How does a binder grip a surface where charged side chains sit beside greasy ones? The target, a SpoVG family protein from Eisenbacteria bacterium, offers strands and loops that mix arginine and aspartate with aromatic rings and backbone hydrogen-bonding groups. The binder is a nanobody, and each variant is built on and compared with the best design so far. All structures and binding outcomes here are computed, not measured.

Target: MKITEIRMFLCDDTKLKATLSLTLEDQFVIKGIKVIEGRQGLFLAMPSRRKEDGTYEDICHPVNKETRDYFEQTVLEHYKERREGRGSGNRRPSEDDHSSPAPPA

Starting nanobody: QVQLVESGGGLVQPGGSLRLSCVDSRSDFGDSNANWYRQAPGKERELVAALKFFEPNEYADSVKGRFTISRDNAKNTVYLQMRDLKPEDTAVYYCNLYDLRYSYNAPWGQGTQVTVSS

A model of the two together, with the target as the first chain:
């Protein structure tokens, strides 16, 4: 499952660093993903909801480690480029324009 | 097995104060959403206060201005400061926690009893 677009909005908060959406296969969008500065470094939080019993669940999430790592690596690399001022906001990741090959699965 | 441990309940007269504590040594409350719920006999569990990672704290209308939820990251502890307690606050109080980094709900603890009577 390939990320074909990231639309990222940087935040000036000490903990919430960005909000974003991912477009998958040019066909499906996931909104409400966050880049968070936790006590152990940056991480990706999936959209979640509070259930009637008070517990939480992800609305969606990767179902294996390989996909989770791909999502996290791709988004956090994009975030770092945006903070350094080098990327154009919502540039599609993994397009083969003059960029390195996609990492192996 | 790690569970949430609620403490600080007890018997108190109307108008009194208590401070409840919630500890989970496996979770980092700094990267978590946390809530206090309560359940009185014969009633459904209800939200009392929510400590949200990015938003202002939320309170049930019945406790606004009397209860305060807070967090001490150094102690990995979430508190519920209860003031001006009323008989209708009598319940078992539970915390819950959702770790945003690991997408993990801590199991419910046993709760702590708060009884407000003269």
């Amino acid at each position: 499952m390939k990320i074909t677009e990231i639309r990222m909005f940087l935040c000036d908060d000490t903990k919430l660093k960005a909000t974003l959406s991912l477009t998958l296969e040019d066909q499906f969008v996931i909104k409400g993903i966050k880049v968070i500065e936790g006590r152990q470094g940056l991480f990706l939080a999936m959209p979640s909801r509070r259930k009637e019993d008070g517990t939480y669940e992800d609305i969606c999430h990767p179902v294996n480690k390989e996909t989770r790592d791909y999502f996290e690596q791709t988004v956090l690399e994009h975030y770092k480029e945006r903070r350094e001022g080098r990327g154009s906001g919502n540039r599609r990741p993994s397009e083969d324009d003059h960029s390195s090959p996609a990492p192996p699965a | 097995q790690v569970q949430l441990v609620e403490s600080g309940g007890g018997l108190v007269q109307p108008g009194g104060s208590l401070r409840l504590s919630c500890v989970d040594s496996r979770s980092d409350f700094g990267d978590s959403n946390a809530n206090w719920y309560r359940q009185a006999p014969g009633k459904e569990r209800e939200l009392v206060a929510a400590l949200k990672f990015f938003e202002p704290n939320e309170y049930a209308d019945s406790v606004k201005g009397r209860f305060t939820i807070s967090r001490d990251n150094a102690k990995n502890t979430v508190y519920l400061q209860m003031r001006d307690l009323k008989p209708e606050d009598t319940a078992v109080y539970y915390c819950n926690l959702y770790d945003l980094r690991y997408s993990y709900n801590a199991p419910w603890g046993q709760g702590t009893q708060v009884t407000v009577s003269s």

Numbering runs sequentially along each chain, without an antibody scheme. Swapped residues always belong to the binder.

## Position 31

Q: Asp31 in CDR1 rests against target Gly38 and Phe43 and hydrogen-bonds to the Arg39 backbone. Would I regret ordering Asp31→Tyr?

A: Probably; predicted binding gets worse. No reliable pose emerges, but a bulky ring may fit poorly where the small carboxylate meets the backbone.

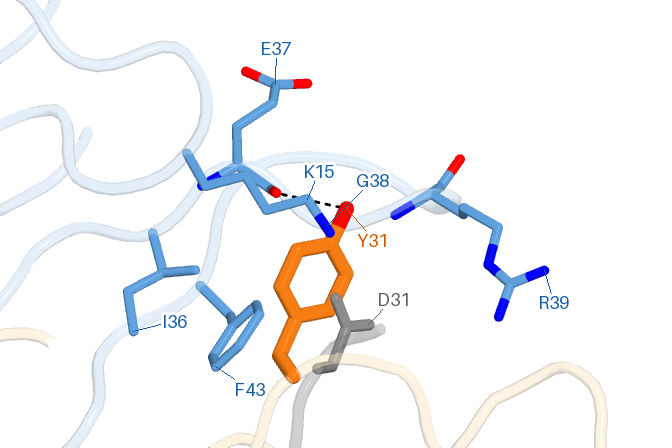
Asp31→Tyr near target Gly38, Arg39 and Phe43, with the old side chain gray, the new orange and target residues blue. The close-ups each come from a single predicted structure, whose polar contacts are dashed; the discussion ignores those that don't recur across predictions.

## Position 105

Q: Asn105 in CDR3 touches target Thr55 and Tyr56, bonding to the latter's backbone. Is binding lost with Asn105→Lys?

A: No, a gain is predicted, and Lys105 is kept. Its proximity to target Lys51, another positive charge, hardly explains this. The benefit may lie in rearranged hydrogen bonds: binder Asn35 and Tyr37 gain bonds to the target backbone from Asp53 to Thr55, while binder Asn35, Asn76 and Asn96 each lose an earlier one.

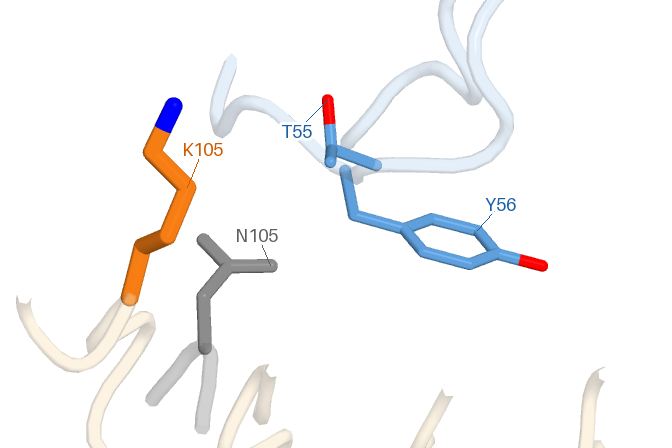
Asn105→Lys with target Thr55 and Tyr56.

## Positions 33 and 101

Q: Asn33 lies against target Tyr56, and Arg101 against target Phe43. Characterise the outcome of Asn33→Ser + Arg101→Asn.

A: Severely impaired predicted binding, with an uncertain pose. Both side chains shorten and may lose their aromatic partners; their effects cannot be separated.

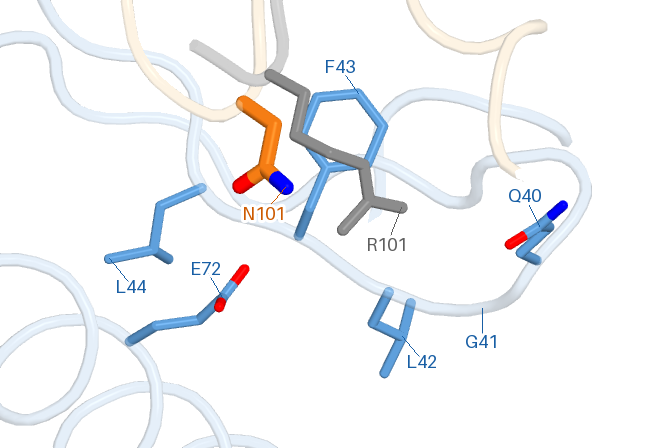
Arg101→Asn near target Gly41 and Phe43.

## Positions 30 and 100

Q: Gly30 grazes target Arg39, and Leu100 packs against target Phe43. Could you tell me whether Gly30→Glu + Leu100→Ile is likely to hurt?

A: Yes, it is predicted to hurt. Glu30 meets Arg39 and Ile100 still reaches Phe43, but binder Phe53 loses its backbone bond to target Lys15, and binder Asn73 leaves Arg39. Either swap might shift the loops.

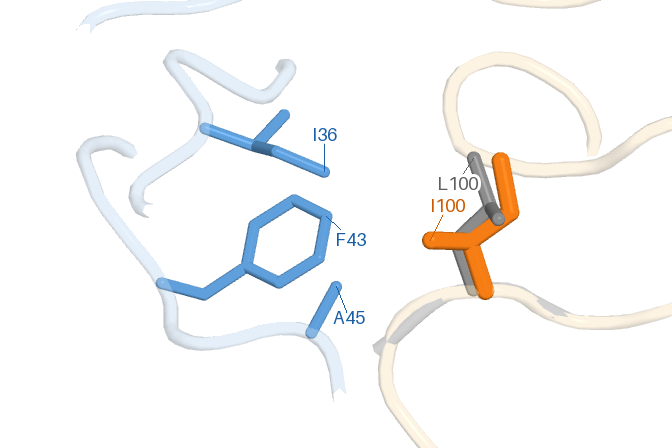
Leu100→Ile among target Ile36, Phe43 and Ala45.

## Positions 31 and 33

Q: Asp31 contacts target Gly38, Arg39 and Phe43, while Asn33 contacts target Tyr56. Is Asp31→Tyr + Asn33→Asp an order I'd regret?

A: Very likely; predicted binding is much worse, and the pose is unresolved. Tyr31 is already unfavorable alone, and a charge against Tyr56 may add to the cost.

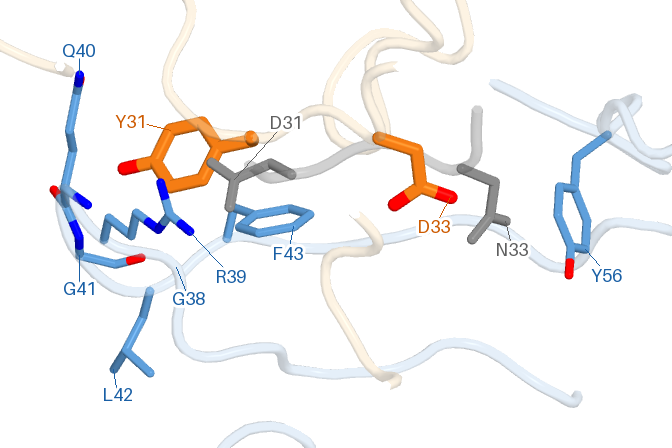
Asp31→Tyr + Asn33→Asp with target Arg39, Phe43 and Tyr56.

## Positions 33 and 54

Q: Asn33 touches target Tyr56, and Phe54 in CDR2 covers target Leu16, Lys34 and Ile36. Is binding lost with Asn33→Gly + Phe54→Ser?

A: Yes, predicted binding falls steeply, leaving no trustworthy pose. Serine presumably cannot cover that greasy patch, though removing the Asn33 side chain could matter as much.

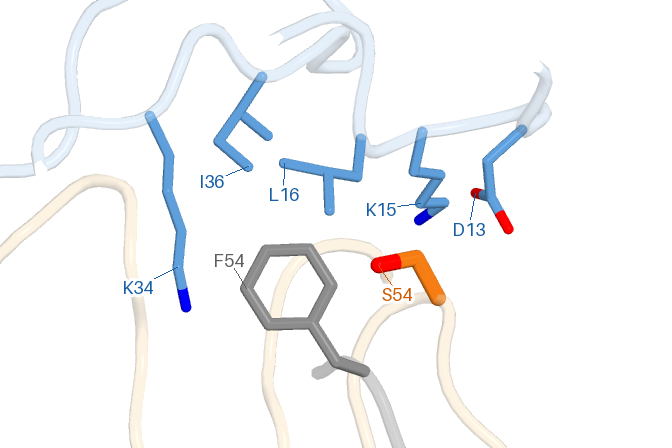
Phe54→Ser beside target Leu16, Lys34 and Ile36.

## Position 53

Q: Phe53 packs against target Lys15 and Ile36, with a backbone bond to Lys15. How would you characterise Phe53→Ile?

A: Impaired binding is predicted. Ile53 retains only the Lys15 packing, and a new salt bridge from binder Asp31 to Lys15 does not compensate. The ring's longer reach seems useful.

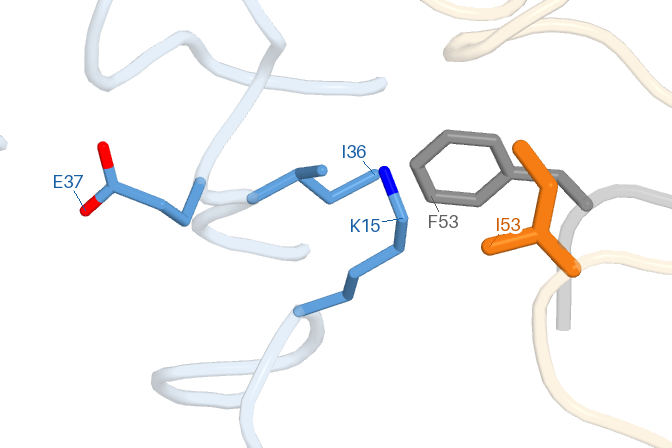
Phe53→Ile beside target Lys15 and Ile36.

## Positions 103 and 105

Q: Ser103 touches target Asp58, and Lys105 sits near target Lys51. Might Ser103→Tyr + Lys105→Leu hurt the interaction?

A: Yes, badly, according to the prediction, and no dependable pose forms. Tyrosine may crowd Asp58, or leucine may undo the arrangement that came with Lys105.

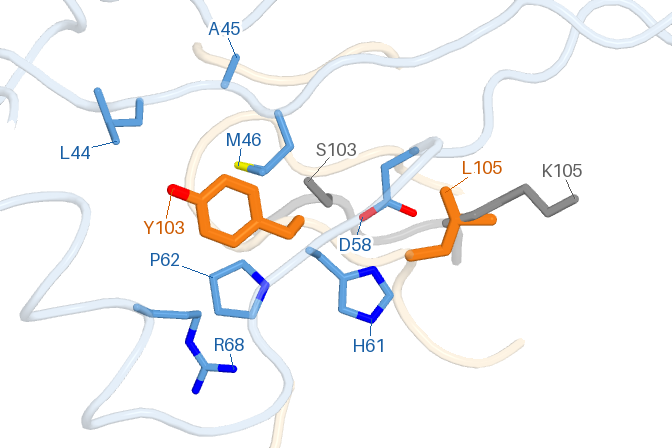
Ser103→Tyr + Lys105→Leu with target Met46, Asp58 and His61.

## Positions 28 and 105

Q: Asp28 forms a salt bridge with target Arg39, and Lys105 neighbors target Lys51. Would I regret Asp28→Ser + Lys105→Ser?

A: Probably; computed binding weakens and the pose is doubtful. Serine cannot supply the charge that pairs with Arg39, but losing Lys105 may also contribute.

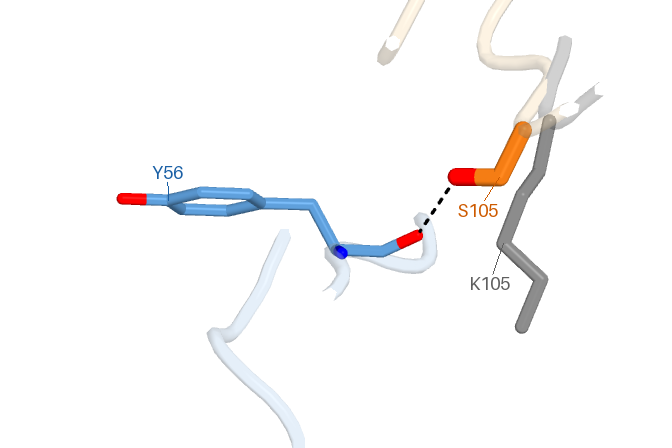
Lys105→Ser near target Tyr56.

## Position 58

Q: Binder Glu58 in CDR2 makes a salt bridge with target Arg50. Does Glu58→Trp cost binding?

A: Yes, a large decline is predicted, with no credible pose. Tryptophan removes the negative charge and adds bulk, so the charge pair probably matters.

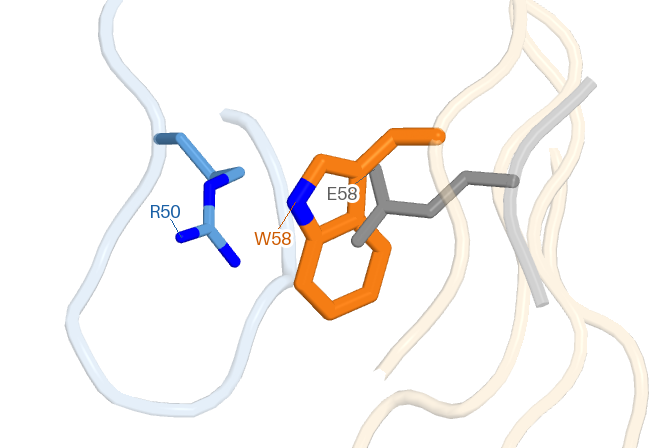
Glu58→Trp beside target Arg50.

## Positions 52 and 96

Q: Lys52 sits close to the like-charged target Arg50, and Asn96 just brushes target Thr55. Characterise the outcome of Lys52→Leu + Asn96→Tyr.

A: Greatly improved predicted binding; both swaps carry forward. Leu52 packs against Arg50, while Tyr96 rests on Thr55 and hydrogen-bonds to the target Tyr56 backbone. Binder Asn33 also gains a bond to Tyr56, and Lys105 no longer lies near target Lys51. Reduced repulsion and a better-filled interface plausibly both help.

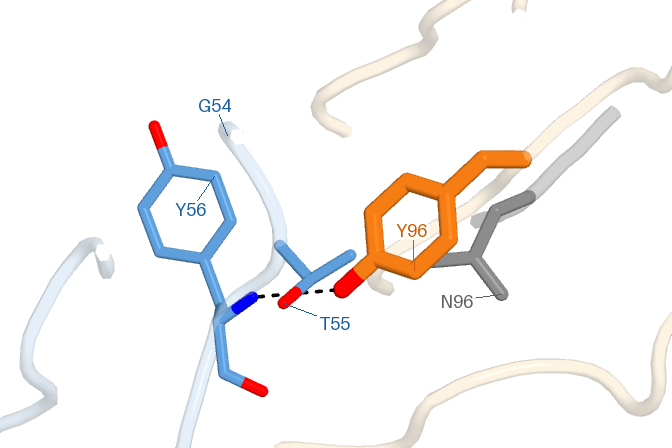
Asn96→Tyr along target Gly54, Thr55 and Tyr56.

## Position 52

Q: Leu52 lies against target Arg50. Could you let me know whether Leu52→Asn is likely to hurt?

A: No, it is predicted to help, and Asn52 stays. It only skims target Arg50 and Tyr56, so contacts do not explain the gain. A neutral polar group may simply suit these charged surroundings.

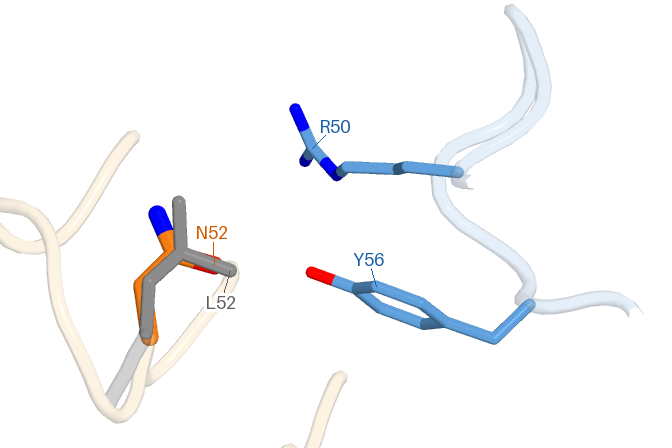
Leu52→Asn with target Arg50 and Tyr56.

## Positions 33 and 103

Q: Asn33 packs against target Tyr56, and Ser103 against target Asp58. Is Asn33→Lys + Ser103→Gly something I'd regret ordering?

A: Very likely; predicted binding drops sharply. Lys33 still meets Tyr56, but Gly103 scarcely reaches Asp58, and binder Phe53 loses its backbone bond to target Lys15. Added charge or a looser CDR3 could be responsible.

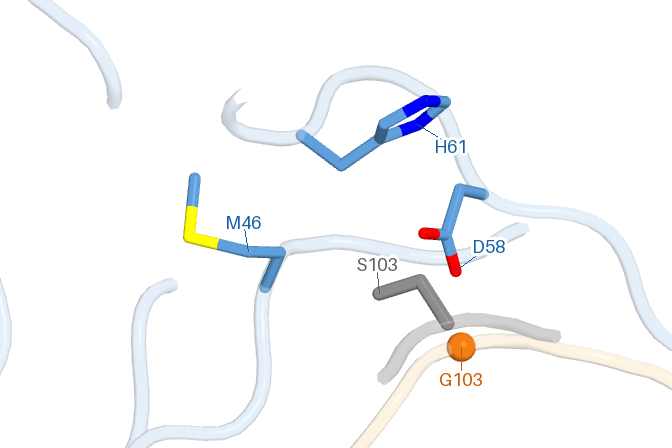
Ser103→Gly near target Met46, Asp58 and His61.

## Positions 52 and 103

Q: Asn52 lightly touches target Arg50 and Tyr56, while Ser103 contacts target Asp58. Is binding lost with Asn52→Ser + Ser103→Glu?

A: Yes, modelled binding declines. Ser52 brushes only Tyr56. Glu103 packs against target Asp58 and His61, and both it and binder Tyr98 gain hydrogen bonds to Asp58. Placing two carboxylates together may outweigh those gains, though Ser52 could share the blame.

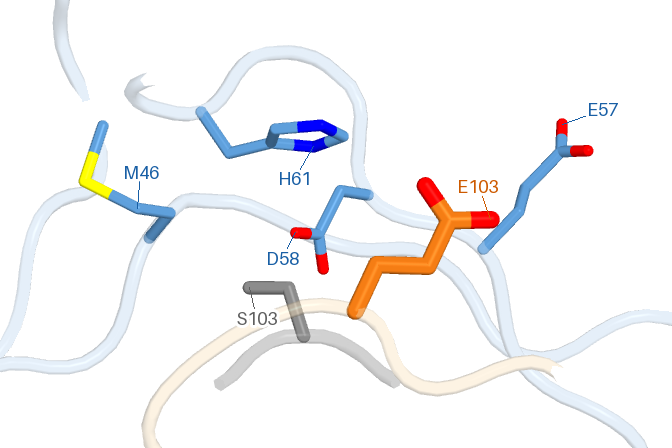
Ser103→Glu beside target Asp58 and His61.

## Position 98

Q: Tyr98 packs against target Ser48 and Tyr56. Characterise the outcome of Tyr98→Arg.

A: Impaired predicted binding. Arg98 keeps the Tyr56 contact and forms a salt bridge with target Asp58, but leaves Ser48. Binder Asp28 loses its bridge to target Arg39, and binder Ser103 its packing on Asp58. The ring's fit appears worth more than the new charge pair.

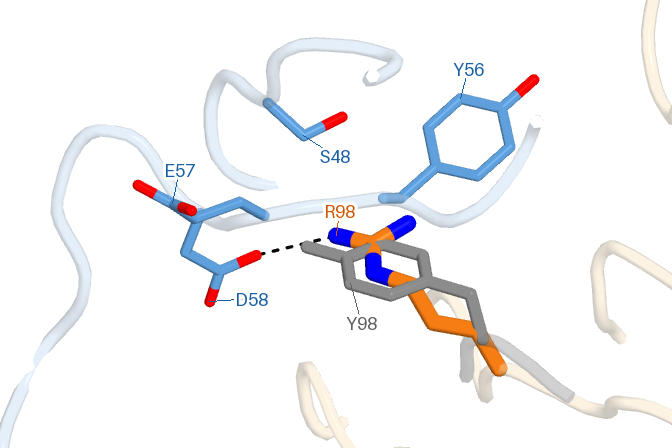
Tyr98→Arg among target Ser48, Tyr56 and Asp58.

## Positions 96 and 100

Q: Tyr96 touches target Thr55 and bonds to the Tyr56 backbone, while Leu100 contacts target Phe43. Is Tyr96→Leu + Leu100→Phe likely to hurt?

A: Yes, the predicted loss is large. Leu96 keeps the packing without the bond. Phe100 reaches both Phe43 and Tyr56, but binder Phe54 loses target Leu16. The missing bond is a plausible cause, though this pair cannot isolate it.

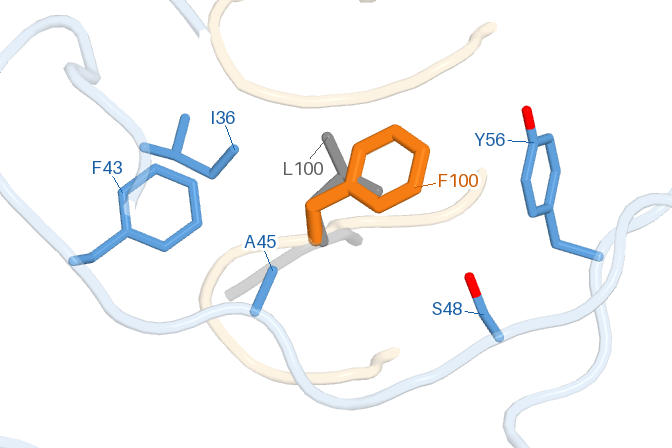
Leu100→Phe with target Phe43 and Tyr56.

## Position 96

Q: With Tyr96 still contacting target Thr55 and the Tyr56 backbone, would I regret Tyr96→Leu alone?

A: Very likely; predicted binding is much worse. Leu96 again touches Thr55 but makes no hydrogen bond, so this swap suffices for a large loss. Tyrosine's combination of reach and hydrogen bonding probably matters, since the earlier Asn96 hardly met Thr55.

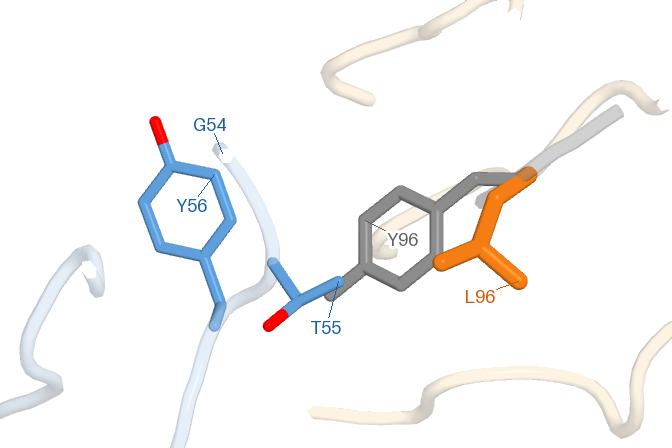
Tyr96→Leu along target Gly54, Thr55 and Tyr56.

## What this target wants

The best design overall carries Lys52→Asn + Asn96→Tyr + Asn105→Lys. Its modelled interface is confident, and it is predicted to bind far better than the start.

Final nanobody: QVQLVESGGGLVQPGGSLRLSCVDSRSDFGDSNANWYRQAPGKERELVAALNFFEPNEYADSVKGRFTISRDNAKNTVYLQMRDLKPEDTAVYYCYLYDLRYSYKAPWGQGTQVTVSS

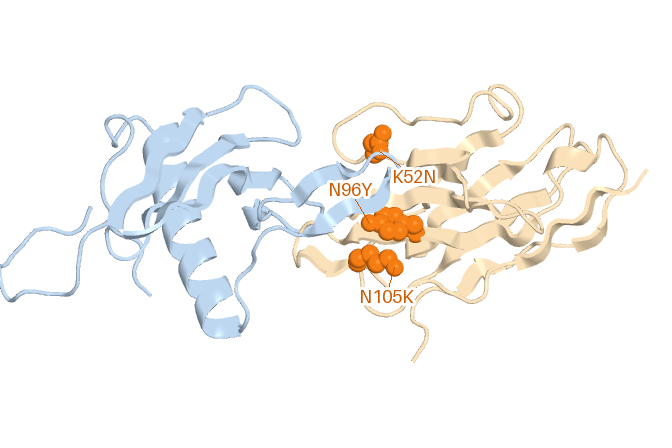
The final complex, with the target pale blue, the binder pale orange and side chains that differ from the start as orange spheres.

The predictions favor aromatic binder residues at several points: Tyr96 along target Thr55 and Tyr56, Tyr98 against target Ser48 and Tyr56, and Phe53 over target Lys15 and Ile36. They favor acidic Glu58 opposite target Arg50, neutral Asn52 nearby, and compact Asp31 at the target Arg39 backbone. Lysine is preferred to asparagine at binder position 105, perhaps indirectly, as binder Asn35 and Tyr37 then bond to the target backbone.

Binder Asp28, Asn33, Phe54, Leu100, Arg101 and Ser103 also make contacts and look worth keeping, although they change only in paired swaps. The predictions argue against bulky rings at binder positions 31 and 58, against giving up the rings at 53, 96 and 98, and more tentatively against like charges facing target Arg50 or Asp58.